Mutations in a nanobody designed against Cse2/CasB

The target was the type I-E CRISPR-associated protein Cse2/CasB: MEANGTAPPTADSSPSSWEHRFVEGVIRRCGQDKGLAAKLRRADNPAMEYQSWELLASFGVDLEWENQRLPFVTVASAIAKSKAERDGKLTLGQAIARCYEDGKESNQAKARLRRLLACNDLPEVCRILRSTLSLIDSKVARPLNFTRLLKELRLFPFDDKRVKAQWAQDFYSHSAHADSEEAPS

The starting nanobody, numbered sequentially along the chain: EVQLVESGGGLVQPGGSLRLSCAASGRTGEVLLMAWFRQAPGQEREFVAGIHLILDDILYADSVRGRFTNSRDNSKNTLYLQMNSLRAEDTAVYYCAAVRKSLPLAEWGVSEADYWGQGTLVTVSS

The two are predicted to dock like this:
């Protein structure tokens, strides 16, 4: 069997996946409703997670299934904290490297990445991500690709090795200078 | 468990079009891959088109590439197969299948499917 020869990013003719519609919806709702934004900023704290549940349910998220719920609340909280006006382009691995001046050569950046790679399950990943996403928000001006992050977290319970490999590859694959220099190949 | 129900089959002339639907119900959140397979009389069941439900990767069998399109409605847990430019050799019972575990779409075979629908008959005849 052969993959589609153009390596298309989407299966349907619609421009939006569930993850994309959620991210765009959260961005829009946070811009329109500051009370909701405040609830979402707090919702990455387990004691306050329930404050996100009305929003999550409105997008069809199964509140009883932790593996579905946690990716959505984690990303919604990150969006609300970042005050993003649109979905971005940076992957998680790229963003971690950009938190430090030495980029991928930074021992601190490598340590951050290694903590993520050492996680055994989705709740652990989401807990570690709380501090990592806060650091990214404070150090990196360009917004994350929240849609991609949501897809990665949703995939994690099914195939954590693939997700971790992608994070590591994005972290190590280019120096900070590759984006500022022309990369012809 | 997950239940899959196909619909949309029927009789169509060569060059015509048909749209198949596969409605998934039950604990559909645990399904990672969905695909269409087909089985013509006297033949083994063969892969037609598949999709990774999180990554949106799509794979088509060479025989249908460019003529068939997979798509889905996430809010209704429904997979569609738009079949255009139909030929007599497309005559078959079309089955919807789903897999709970991660594997590359190119490695999908009949034995990997965890769930199957009952099938819907497509007949292409003049």
């Amino acid at each position: 069997m052969e993959a589609n020869g153009t390596a298309p990013p989407t299966a349907d003719s619609s421009p939006s996946s569930w993850e994309h519609r959620f991210v765009e919806g959260v961005i829009r709702r946070c811009g329109q409703d500051k009370g909701l934004a405040a609830k979402l900023r707090r919702a990455d704290n387990p004691a306050m997670e329930y404050q996100s549940w009305e929003l999550l349910a409105s997008f069809g998220v199964d509140l009883e299934w932790e593996n579905q719920r946690l990716p959505f609340v984690t990303v919604a909280s990150a969006i609300a904290k970042s005050k993003a006006e649109r979905d971005g382009k940076l992957t998680l691995g790229q963003a971690i490297a950009r938190c430090y001046e030495d980029g991928k050569e930074s021992n601190q950046a490598k340590a951050r990445l290694r903590r993520l790679l050492a996680c055994n399950d989705l709740p652990e990943v989401c807990r570690i991500l709380r501090s990592t996403l806060s650091l990214i928000d404070s150090k990196v001006a360009r917004p994350l690709n929240f849609t991609r992050l949501l897809k990665e977290l949703r995939l994690f319970p099914f195939d954590d090795k693939r997700v971790k490999a992608q994070w590591a590859q994005d972290f190590y694959s280019h120096s900070a200078h590759a984006d500022s220099e022309e990369a012809p190949s | 468990e997950v239940q899959l129900v196909e619909s949309g089959g029927g009789l169509v002339q060569p060059g015509g079009s048909l749209r198949l639907s596969c409605a998934a119900s039950g604990r559909t959140g645990e399904v990672l891959l969905m695909a269409w397979f087909r089985q013509a009389p006297g033949q083994e069941r063969e892969f037609v088109a598949g999709i990774h439900l999180i990554l949106d990767d799509i794979l088509y069998a060479d025989s249908v590439r460019g003529r068939f399109t997979n798509s889905r409605d996430n809010s209704k847990n429904t997979l569609y197969l738009q079949m255009n430019s139909l030929r007599a050799e497309d005559t078959a019972v079309y089955y919807c299948a789903a897999v709970r575990k991660s594997l590359p779409l190119a490695e999908w075979g009949v034995s990997e499917a965890d769930y199957w629908g009952q099938g819907t008959l497509v007949t292409v005849s003049s």

Structures and binding outcomes alike were predictions, with no experimental measurements behind them.

Variant 1. What I54F did to predicted binding was weaken it greatly relative to the template, the best design so far and here the starting nanobody. I54, in CDR2, had rested against target K151, R154, L155 and F158, a helical patch of hydrophobic groups and long basic side chains. With phenylalanine, no reliable complex was found, suggesting that the ring was too bulky.

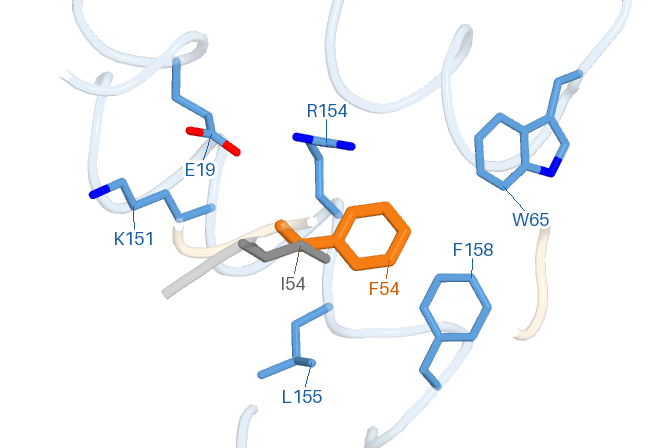
I54F with target K151, R154, L155 and F158, showing the old side chain in gray, the new one in orange and target residues in blue. Each close-up shows one of several predicted models, with close polar atoms joined by dashes; the text follows the consensus of the predictions, so the two can differ.

Variant 2. L55F, when compared with the template, produced looser predicted binding. L55 in CDR2 had only grazed target L155 and R162, yet the mutation left the binder's placement uncertain. Those light contacts did not readily explain the loss.

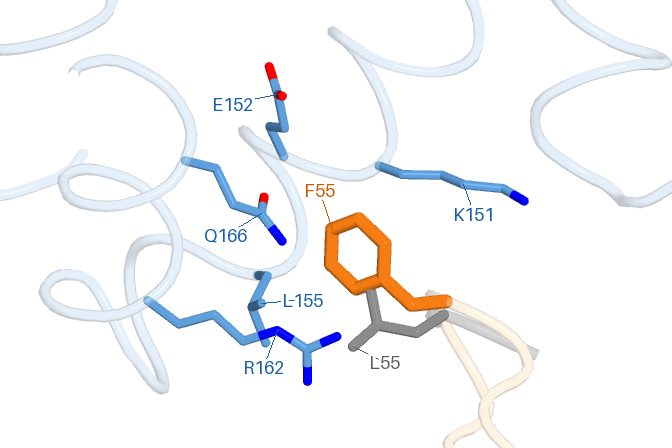
L55F with target K151, E152, L155, R162 and Q166.

Variant 3. With R100G, modelled recognition of the target improved. This CDR3 position had only marginal contact with target F158 both before and after, but the binder settled differently. Removing a long side chain, or freeing the backbone, may have let the loop fit better. R100G was carried forward in the new template.

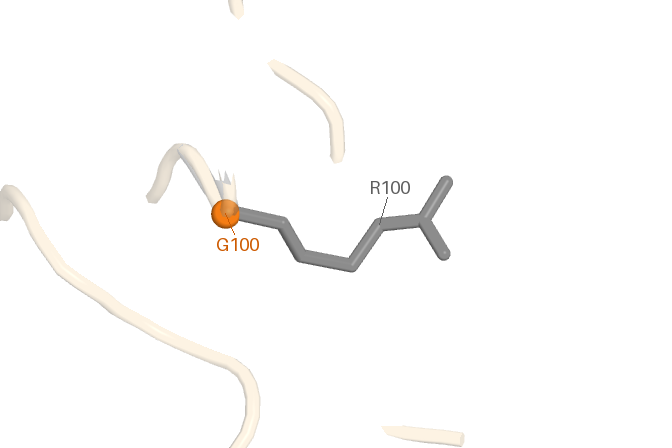
R100G, with the old binder laid onto the new pose and no target residue near enough to draw.

Variant 4. G100F was predicted to reduce affinity sharply against the new template. Where glycine had brushed target F158, phenylalanine gave no dependable binding geometry. The loop may have been unable to accommodate a side chain there.

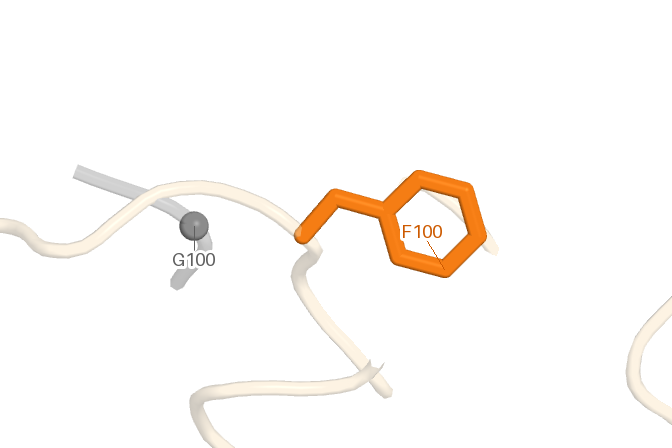
G100F, with no target residue near enough to draw.

Variant 5. What G100D did, basically, was cut predicted binding by a wide margin. The aspartate made no consistent contact with the target, the binder moved, and its CDR1 residue L32 lost contact with target L155. Even a short side chain seemed to disturb hydrophobic packing elsewhere.

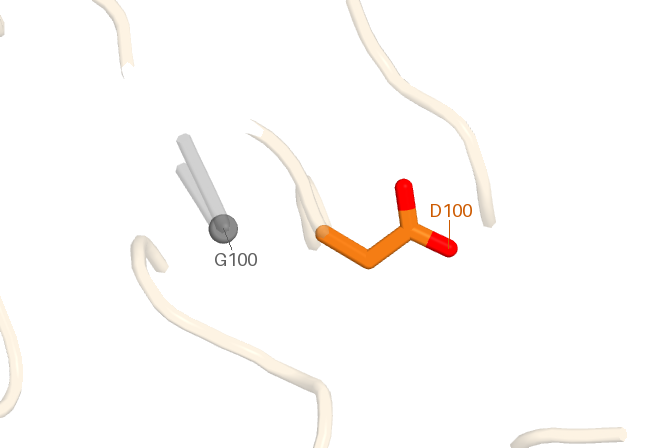
G100D, with the target too distant to be shown.

Variant 6. With G100L included, the binder was expected to fall far short of the template. Leucine only skimmed target F158, as glycine had, while the binder changed position and its L32 again came away from target L155. Since both acidic and hydrophobic replacements did this, size or backbone freedom probably mattered more than polarity.

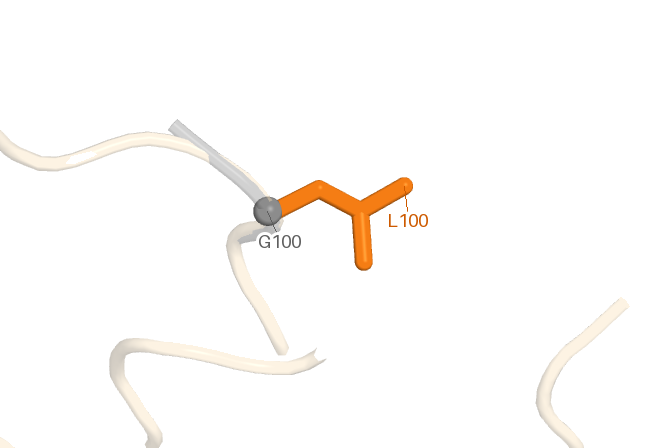
G100L, with the old binder laid onto the new pose and no target residue within drawing range.

Variant 7. The effect of R27D on computed binding was to weaken it considerably. In the template, R27 of CDR1 lay against W65 in a target loop; aspartate scarcely reached it, and the binder shifted. Arginine's length and positive charge suit an electron-rich tryptophan ring, and the short acid probably offered too little in their place.

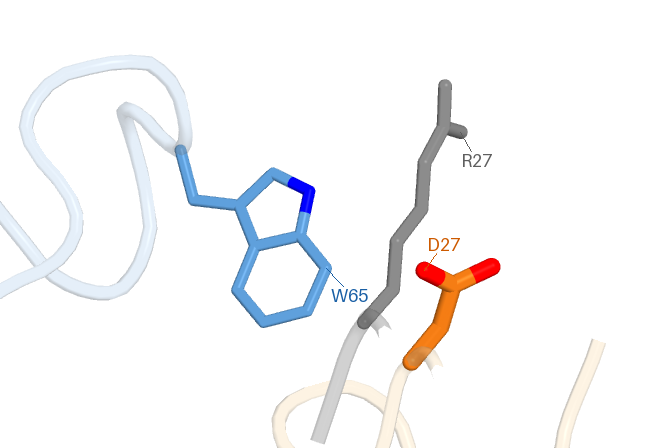
R27D with target W65.

Variant 8. S102D produced tighter predicted binding than the template. S102 in CDR3 had touched and hydrogen-bonded to target D159. In an adjusted pose, aspartate stayed against D159, lost the hydrogen bond and formed a salt bridge with target R162. That attraction apparently outweighed having two negative charges close together. S102D joined R100G in the template.

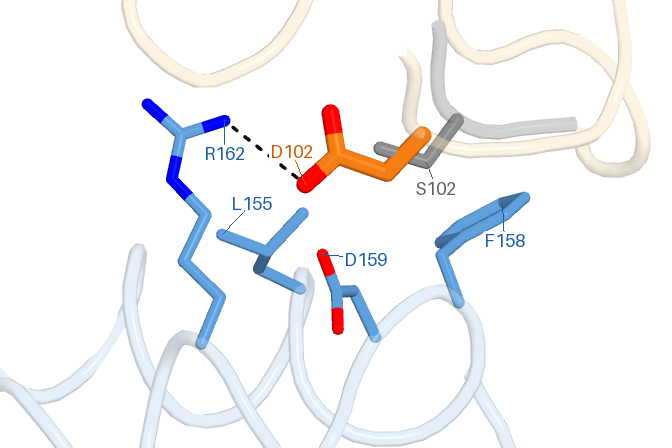
S102D with target L155, F158, D159 and R162.

Variant 9. When I54P was made, predicted recognition deteriorated severely. Isoleucine's contacts with target K151, R154, L155 and F158 gave way to a complex that could not be modelled reliably. Proline reaches less far and constrains the backbone, and either property could have spoiled the fit of CDR2.

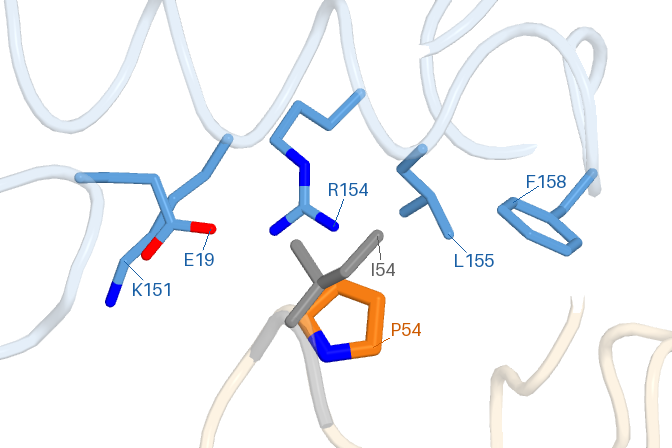
I54P with target K151, R154, L155 and F158, the variant laid onto the earlier design's pose.

Variant 10. D102N, compared with the template, was predicted to reduce affinity. The binder shifted, and asparagine hydrogen-bonded to target D159 as serine once had, but the salt bridge to target R162 was gone. Because asparagine is nearly the same size as aspartate, this supported charge as the reason for the earlier gain.

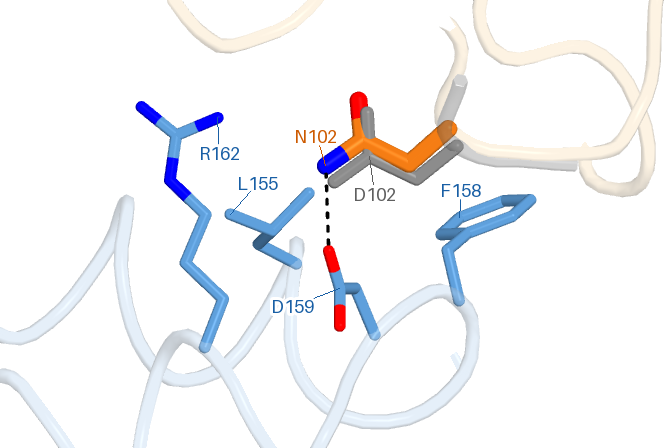
D102N with target L155, F158, D159 and R162.

Variant 11. What I54L did was greatly reduce modelled binding. Leucine retained contact with target R154 and L155 but lost K151 and F158. The two isomers differ in where they branch, so the patch appeared to need isoleucine's shape as well as its hydrophobicity.

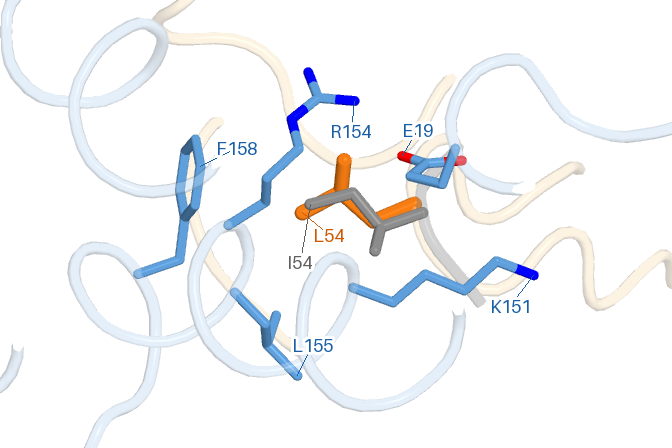
I54L with target K151, R154, L155 and F158.

Variant 12. Carrying I54Y, the binder was predicted to underperform the template badly. Isoleucine's fit against the target helix was replaced by an uncertain arrangement, as with phenylalanine. An aromatic ring seemed too large here, with or without a hydroxyl.

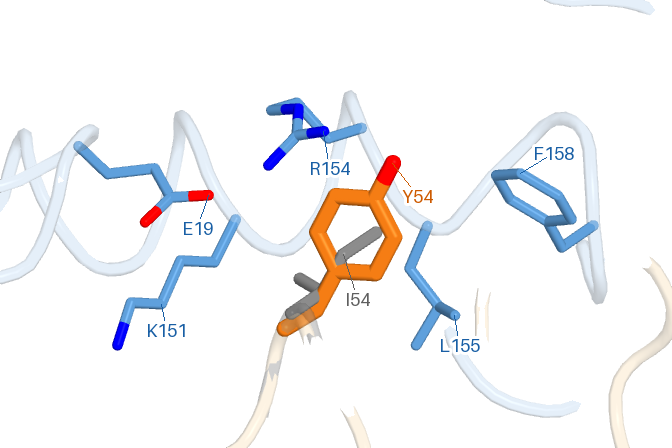
I54Y with target K151, R154, L155 and F158, the variant laid onto the earlier design's pose.

Variant 13. What D57R did to expected binding was weaken it. D57 in CDR2 had been in faint contact with target R162, whereas arginine found no lasting partner on the target and the binder moved. Putting a positive charge near R162 plausibly turned a weak attraction into repulsion.

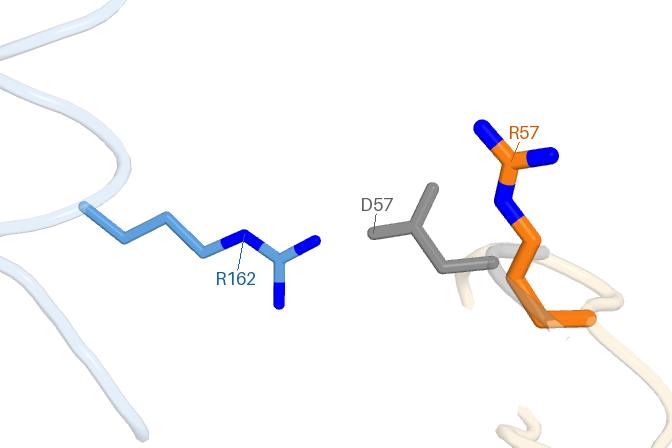
D57R with target R162.

Variant 14. G100E gave much looser computed binding than the template. Glutamate, like glycine, hardly met target F158, and the binder's orientation changed. The contacts did not explain the size of the loss, but it matched the pattern of every side chain tried here faring worse than none.

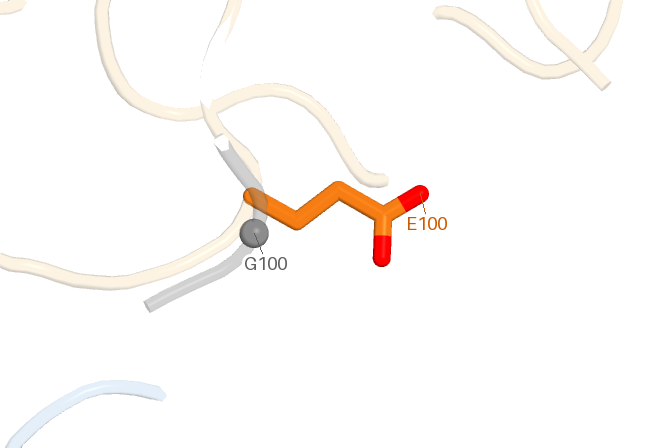
G100E, with no target residue close enough to appear.

Variant 15. With G29L, predicted recognition of the target deteriorated. G29 in CDR1 had lightly touched target W65, Q68 and F158; leucine pressed against D62, W65 and Q68 as the binder shifted. Firmer local contact thus brought no benefit, perhaps because the bulk or the loss of glycine's flexibility compromised the wider fit.

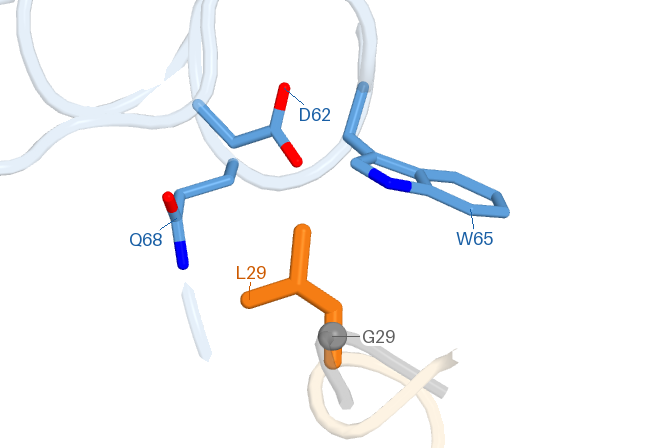
G29L with target D62, W65 and Q68.

The best design overall was variant 8, which combined R100G and S102D. It was predicted to bind far better than the starting nanobody, with moderate confidence in the modelled interface.

Its sequence was: EVQLVESGGGLVQPGGSLRLSCAASGRTGEVLLMAWFRQAPGQEREFVAGIHLILDDILYADSVRGRFTNSRDNSKNTLYLQMNSLRAEDTAVYYCAAVGKDLPLAEWGVSEADYWGQGTLVTVSS

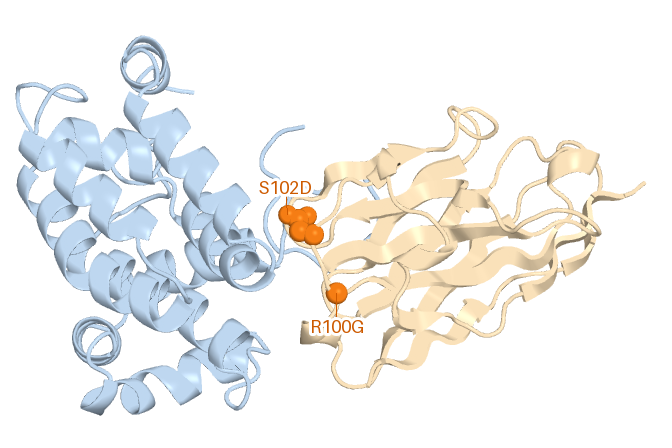
The whole final complex, with the target in pale blue, the binder in pale orange and the side chains that differ from the start as orange spheres.

Taken together, the predictions favored hydrophobic side chains of the right shape against the target's helical patch. Binder I54 spanned target K151, R154, L155 and F158, and leucine, proline and aromatics were all much poorer there. Binder L32 lay against target L155 and F158, and binder L55 against L155.

Around that core, they favored acidic groups facing the target's basic residues: binder D56 paired with K151, and D102 with R162 despite the nearby target D159. Elsewhere, binder E30 rested on target W65 and framework N74 hydrogen-bonded to the backbone of target S16, though D56, E30 and N74 were never varied. Arginine was preferred to aspartate at binder position 27, near W65.

Glycine was favored at binder position 100 and, over leucine, at 29. The changes to avoid, by these predictions, were adding a side chain at either position, replacing I54, enlarging L55 to phenylalanine, neutralizing D102 or reversing the charge at 27 or 57.